Target, large ribosomal subunit protein bL17: MRHRKAYRKLSKPTPQRKALFKALLISLFKHGKIVTTLPRAKEVTRIAEKLLTIAKEDSVHHRRLVYAWLQDRELVRKVFVEIAPKYKDRNGGYIRILKLGMRRGDAAEQAVIEFV

Starting antibody Fv: VH: QVQLQQSGPRLVRPSQTLSLTCAISGDSKSKKVQEYSWIRQSPSRGLEWLGRTLLYAKGYDDYAVSVKSRITVNPDTSRNQFTLQLNSVTPEDTALYYCARTDLEDPGGNWYFQYWGQGTLVTVSS VL: QSALTQPASVSGSPGQSITISCTGTSSSNIDDNDVSWYQQHPDKAPKVLLYENSKRASGVSSRFSGSKSGNTASLTISGLQAEDQADYHCSSFVIFGRWVFGGGTKLTVL

Backbone model:
Amino acid sequence: MRHRKAYRKLSKPTPQRKALFKALLISLFKHGKIVTTLPRAKEVTRIAEKLLTIAKEDSVHHRRLVYAWLQDRELVRKVFVEIAPKYKDRNGGYIRILKLGMRRGDAAEQAVIEFV
Amino acid sequence: QVQLQQSGPRLVRPSQTLSLTCAISGDSKSKKVQEYSWIRQSPSRGLEWLGRTLLYAKGYDDYAVSVKSRITVNPDTSRNQFTLQLNSVTPEDTALYYCARTDLEDPGGNWYFQYWGQGTLVTVSS
Amino acid sequence: QSALTQPASVSGSPGQSITISCTGTSSSNIDDNDVSWYQQHPDKAPKVLLYENSKRASGVSSRFSGSKSGNTASLTISGLQAEDQADYHCSSFVIFGRWVFGGGTKLTVL
């Protein structure tokens, strides 16, 4: 079994990179839809789906786990009370990624992320 | 300057399909993602969002629950246009139909309909 | 029913200020969602006035201002003018990718 993560091209999270994904998650849960680059969209979706799975069961421990990412008590309440309950009968796949390509020759592919 | 030009019939009989087209012109090299919608307006219901498409993003159209079983919004990137099809219409579908565009912002939250078509009054009657 | 609640009509005299409310419903909560406002003159398409609760769209007079407190958004028109007579609509992009509108408010300038 491989012990190093270098092969998976994972950069170690820096404070700046973690702050970026916190901001993207906050925007996603506040607005229900965001636009970003495809690599960021894939990573933020992975995190957001884990948070939604955690939020299916409302507890102090689970609220603390989600709070660590969102750092906003009212937004955490929204996730647990308004968003997660809509997915009680679904196991994963809560968020879709709309790949937009490089329509105008831009260097980075963009994507739209939104709740299903 | 971006313009949305609508076309389509103004009278449709009950049980038939309402079909409208929205052609986009004047679009320059925008780097923003464009979301295109159909919105209708009647005296009894006011403005009602019906559905949306992204012209070059396949398989991600979305529709209002009230019409979801009867509606399709179809992008046509080769003609820079998109269409509305609403099946099995009744007189309650009589309305002024608009196409509209939202330019999506990163990280989001600035959503509004900046560009609107001229409107097409569609009457559903026998 | 409209997903957002607006008064059916409001009126004011030239030079006065008026305020149009837009309140979320149980199905369309706006306290955590941004609100936009549209002006619609007769036989014309809607035109955006405000977005993100209070930001004016390009070319919109500073007489139009907006705010949001809890689940209620407000559009205020100061220095009311005859050409402000129109319909006014609030809108929000609410959770699950859905656009919703208020029922509209007819403003009469007396």

The site spanned target strands bearing hydrophobic Val35, Leu98 and Leu100 among charged Lys33, Arg96 and Glu114, with helices contributing His31, Lys78 and Ile83. Binder residues carry the prefix H: (heavy) or L: (light), target residues carry none, and numbering is sequential along each chain. All structures and binding outcomes described here were computed rather than measured.

## Variant 1

With H:Arg52Asn/H:Gly108Asn in place, the binder was predicted to underperform the starting design, which remained the baseline. H:Arg52 had formed a salt bridge with Glu114, despite nearby Lys33 and Arg96, while H:Gly108 had only grazed the target. The variant could not be placed reliably, so loss of that bridge was only a possible cause.

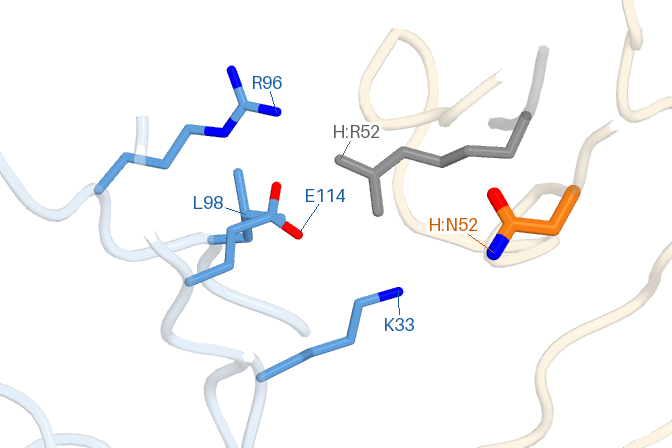
H:Arg52Asn near Lys33, Arg96 and Glu114, with the old side chain gray, the new one orange and target residues blue. The close-ups each come from a single predicted structure, whose polar contacts are dashed; the description keeps to bonds found in a majority of the models.

## Variant 2

H:Val33Phe/H:Asp106Ser, when placed in the baseline, shifted predicted binding favorably, and both replacements were kept. In CDR-H1, valine had packed against Leu100; phenylalanine also reached Arg103 and Gln110. H:Ser106 only brushed Val35, where aspartate had packed. The ring's wider coverage plausibly helped, although neither replacement was tested alone.

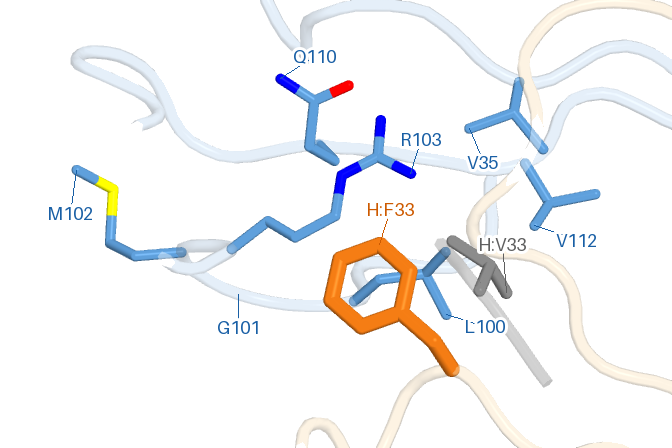
H:Val33Phe with Leu100, Arg103 and Gln110.

## Variant 3

H:Trp111Met/L:Asp32Trp was tried; modelled binding rose, and the pair was retained. Methionine gave up most of the packing of H:Trp111 on Lys33, Ile34 and Val35. In CDR-L1, L:Trp32 traded a salt bridge with Lys78 for packing along Arg77, Lys78, Val81 and Glu82. Long charged side chains offer nonpolar stems to a ring, which may have offset the losses.

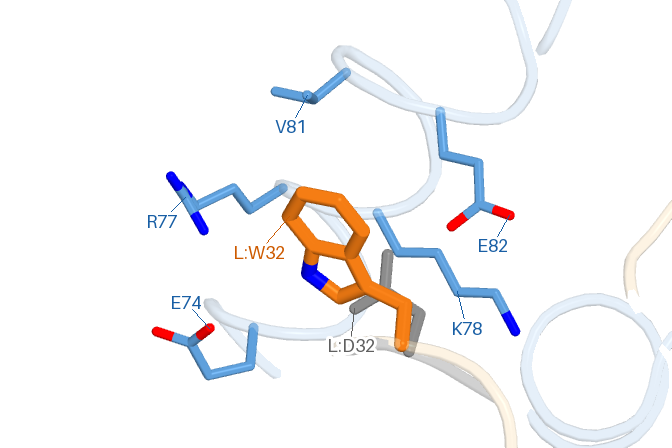
L:Asp32Trp with Arg77, Lys78, Val81 and Glu82, the old binder overlaid on the new pose.

## Variant 4

With L:Trp32Leu/L:Phe93Tyr in place, the binder was predicted to roughly match the baseline, which stood. Leucine kept Arg77 and Lys78 but not Val81 or Glu82, while L:Asp31 gained a possibly compensating salt bridge with Arg77. L:Tyr93 lay against Gly32 and Lys33, as phenylalanine had.

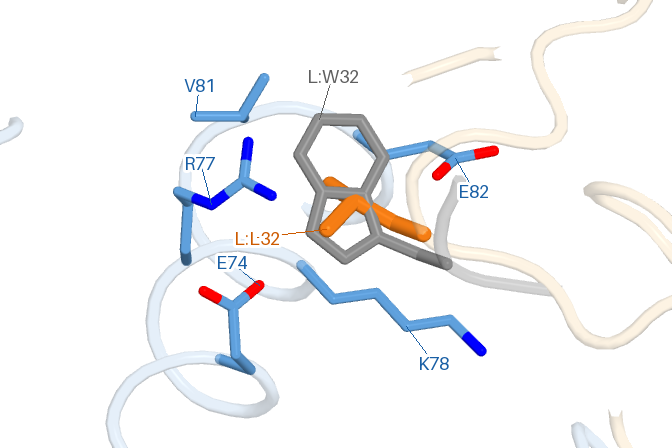
L:Trp32Leu beside Arg77, Lys78, Val81 and Glu82.

## Variant 5

H:Phe33Tyr/H:Tyr60Trp shifted computed binding unfavorably and was dropped. H:Tyr33 kept Leu100 and Val112 but lost Val35, and the backbone hydrogen bond between H:Pro107 and Val35 disappeared. H:Trp60 extended from Leu98 to Arg96, Ile97 and Glu114, apparently without making up for those losses.

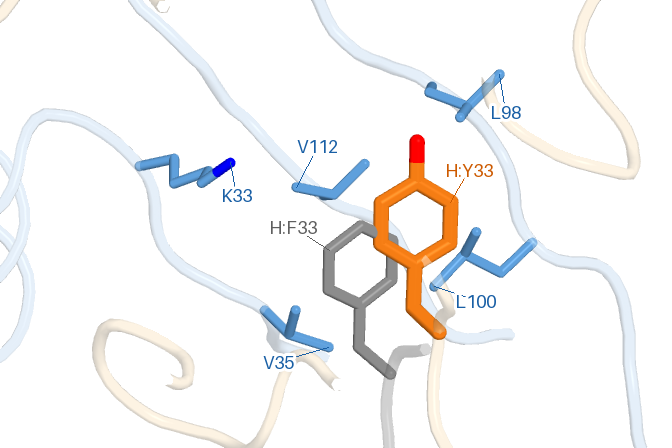
H:Phe33Tyr among Val35, Leu100 and Val112.

## Variant 6

H:Tyr60His/L:Glu52Ser was tried; predicted binding rose, giving a new baseline. Histidine preserved tyrosine's contact with Leu98, and serine lost glutamate's marginal contact with His31. Elsewhere, contacts at Glu82 were exchanged and one with Phe115 was lost. These changes did not explain the gain.

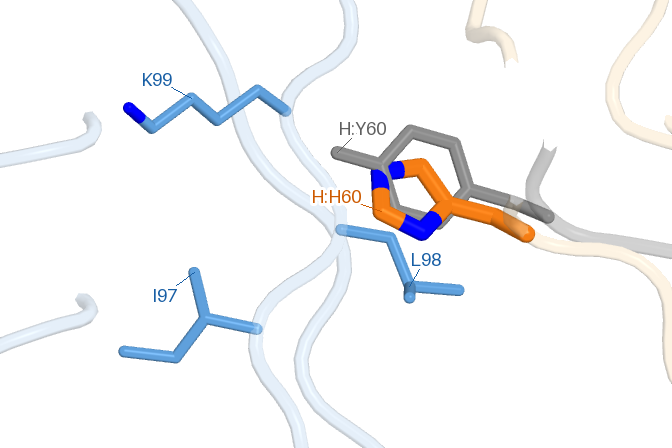
H:Tyr60His beside Ile97, Leu98 and Lys99.

## Variant 7

With H:Leu104Val/H:Gly109Ser in place, predicted binding fell far below the baseline, and the pair was discarded. In CDR-H3, leucine had rested on Lys33 and Val35, whereas the shorter valine scarcely reached Val35. H:Ser109 met His31, but H:Pro107 lost its backbone bond to Val35. Either reduced reach or the loss of a flexible glycine could have disturbed the loop.

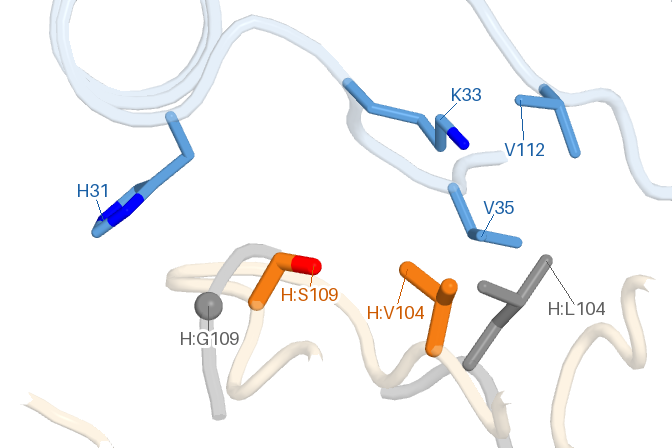
H:Leu104Val/H:Gly109Ser with His31, Lys33 and Val35.

## Variant 8

H:Phe33Gln/H:Glu35Trp, when placed in the baseline, shifted modelled binding sharply downward and was rejected. Glutamine gave up the ring's packing on Leu100, Arg103 and Gln110. H:Trp35 reached Arg96 and Leu98 at the expense of a salt bridge with Lys33. The binder also moved on the target, consistent with the removal of anchoring contacts.

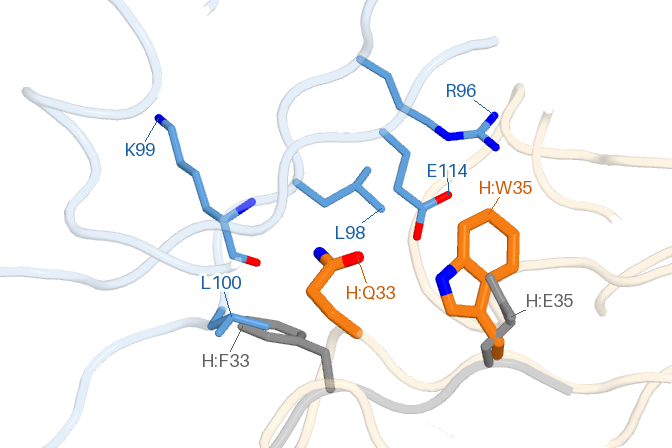
H:Phe33Gln/H:Glu35Trp with Arg96, Leu98 and Leu100, the old binder overlaid on the new pose.

## Variant 9

H:Lys29Trp/H:Leu104Asn was tried; computed binding dropped steeply, and the baseline stood. H:Lys29 had made no consistent contact, whereas H:Leu104 had packed against Lys33 and Val35. Polar asparagine may have suited that surface poorly, but no dependable pose emerged to show it.

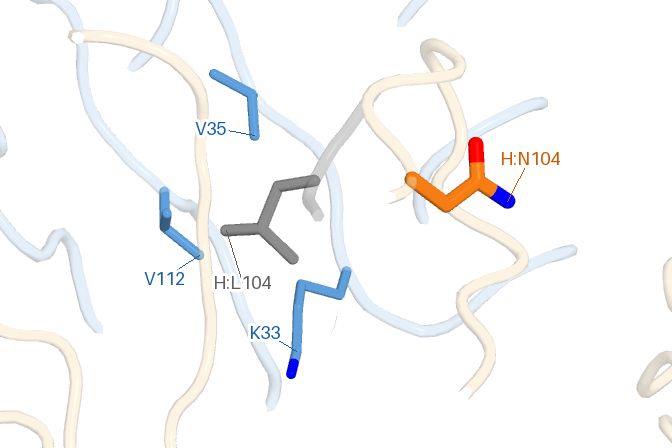
H:Leu104Asn near Lys33, Val35 and Val112, the variant overlaid on the earlier pose.

## Variant 10

With H:Gly108Arg/L:Phe93Tyr in place, the binder was predicted to outbind the baseline and replaced it. Arginine packed against His31, which glycine had only skimmed, while L:Tyr93 kept Gly32 and Lys33. H:Leu104 moved from Val35 to Leu100, which H:Lys32 also engaged. The new packing may have helped, but the contributions of the two replacements were not separated.

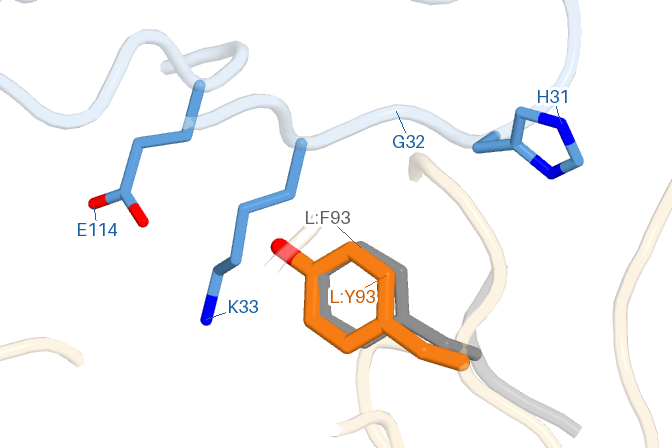
L:Phe93Tyr beside His31, Gly32 and Lys33.

## Variant 11

H:Lys32Arg/H:Pro107Glu shifted predicted binding very unfavorably and was not kept. H:Arg32 lost lysine's packing on Leu100. H:Glu107 reached Leu24 but lacked the backbone hydrogen bond to Val35, and H:Leu104 lost its bond to Arg103. Proline's rigidity may have held CDR-H3 in a shape suited to these bonds.

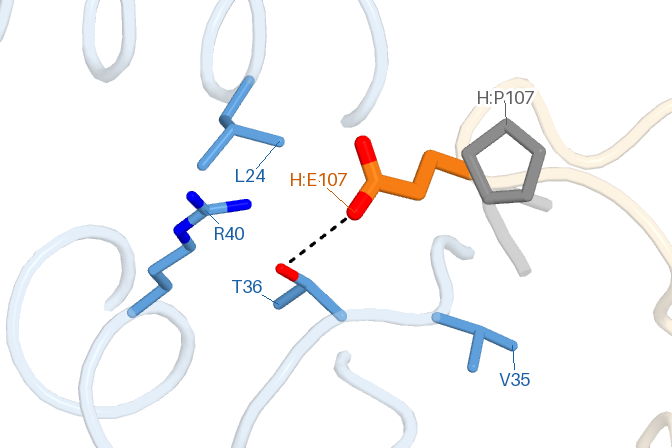
H:Pro107Glu with Leu24 and Val35.

## Variant 12

H:Phe33Ile/H:Leu54Lys was tried; modelled binding dropped greatly, leaving the baseline unchanged. Isoleucine contacted Val35 and Leu100 but lost Met102, Arg103 and Gln110. H:Lys54 kept Leu98 and gained a salt bridge with Glu114, yet lay close to Arg96. Reduced packing, charge repulsion or both could have outweighed the new bridge.

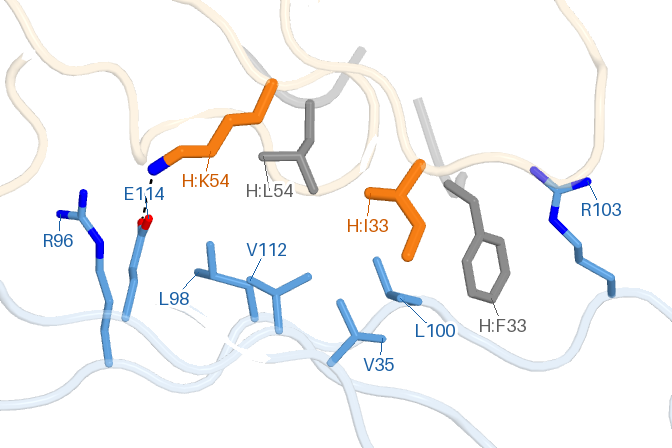
H:Phe33Ile/H:Leu54Lys with Arg96, Leu98, Leu100 and Glu114.

## Variant 13

With H:Lys32Arg/H:Ala57Arg in place, the binder about matched the baseline in the prediction and was not adopted. Both original residues had packed on Leu100. H:Arg32 only brushed it, while H:Arg57 lay against Lys99 and hydrogen-bonded to its backbone, perhaps in compensation. Tolerance of H:Arg32 here suggested, without proving, that H:Pro107Glu had been the costlier replacement in variant 11.

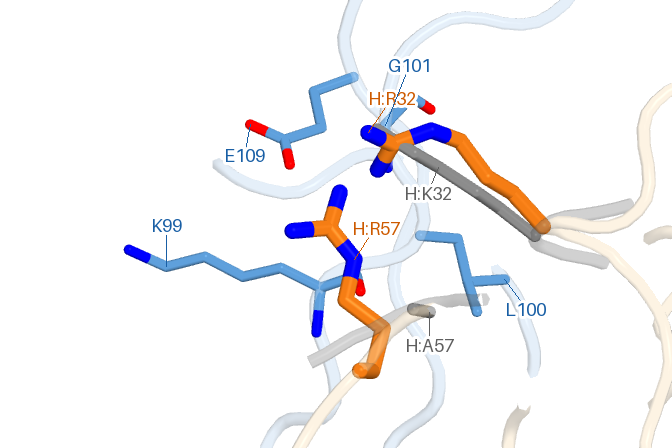
H:Lys32Arg/H:Ala57Arg near Lys99 and Leu100.

## Variant 14

L:Trp32Leu/L:Asp34Tyr, when placed in the baseline, shifted computed binding unfavorably and was discarded. Tryptophan had covered Lys30, Glu74, Leu75 and Lys78; leucine found no stable contact, although L:Tyr34 gained packing on His31. Leucine had still reached the helix in variant 4, so its effect probably depended on the surrounding residues and pose.

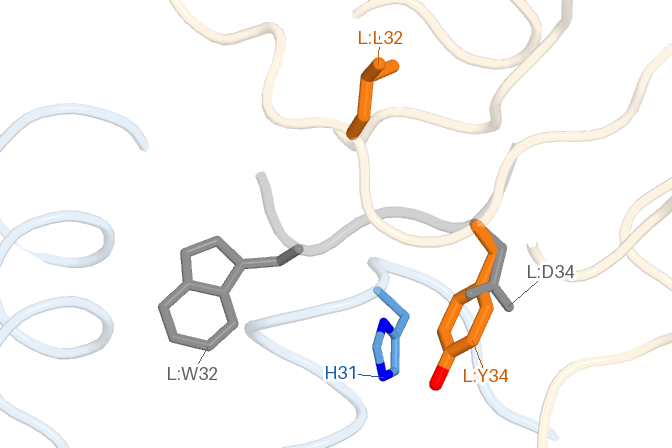
L:Trp32Leu/L:Asp34Tyr with His31, the old binder overlaid on the new pose.

## Variant 15

H:Arg108Asn/L:Tyr93Gln was tried; predicted binding fell sharply, and the baseline was retained. The replaced side chains had together covered His31, Gly32 and Lys33. Smaller amides may have left this stretch unsupported, although the variant's placement was too uncertain to assign contacts.

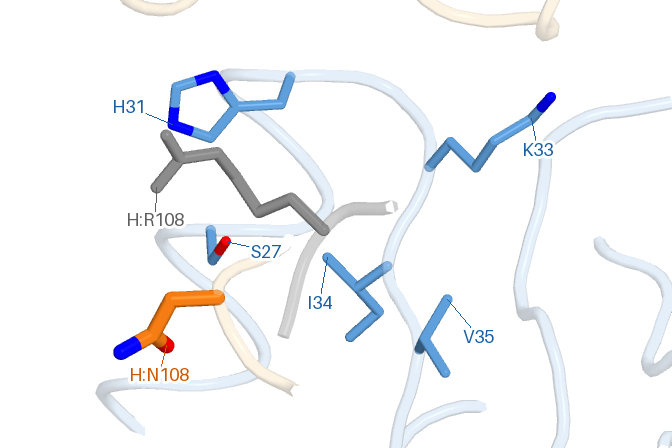
H:Arg108Asn near Ser27, His31 and Lys33, the variant overlaid on the earlier pose.

## Final design and target preferences

The best design was variant 10: VH: QVQLQQSGPRLVRPSQTLSLTCAISGDSKSKKFQEYSWIRQSPSRGLEWLGRTLLYAKGHDDYAVSVKSRITVNPDTSRNQFTLQLNSVTPEDTALYYCARTDLESPRGNMYFQYWGQGTLVTVSS VL: QSALTQPASVSGSPGQSITISCTGTSSSNIDWNDVSWYQQHPDKAPKVLLYSNSKRASGVSSRFSGSKSGNTASLTISGLQAEDQADYHCSSYVIFGRWVFGGGTKLTVL

It carried H:Val33Phe/H:Tyr60His/H:Asp106Ser/H:Gly108Arg/H:Trp111Met and L:Asp32Trp/L:Glu52Ser/L:Phe93Tyr. It was predicted to bind far better than the starting design, with a confidently modelled interface.

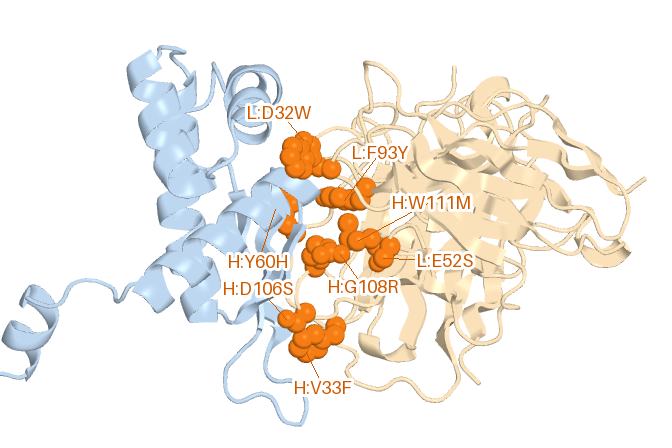
The final complex, with the target pale blue, the binder pale orange and side chains that differ from the start as orange spheres.

Because replacements came in pairs, preferences at single positions remained inferences. On the strands, the predictions favored nonpolar packing around Leu98 and Leu100 from H:Phe33, H:Leu54 and H:Leu104, with H:His60 alongside and H:Pro107 bonded to the Val35 backbone. Elsewhere they favored large side chains: L:Trp32 against Lys78, H:Arg108 against His31, and an aromatic ring at L:93 over Gly32 and Lys33. The favored design also retained salt bridges from H:Glu35 to Lys33, H:Arg52 to Glu114 and H:Asp62 to Arg96, and hydrophobic contacts around Ile83 from L:Ile95 and L:Phe96, neither of which was varied.

The predictions disfavored variants that exchanged H:Phe33 for tyrosine, glutamine or isoleucine, put valine or asparagine at H:104, replaced H:Pro107, or put asparagine at H:108. They also argued against removing the salt bridges of H:Glu35 or H:Arg52, or adding positive charge at H:54 beside Arg96.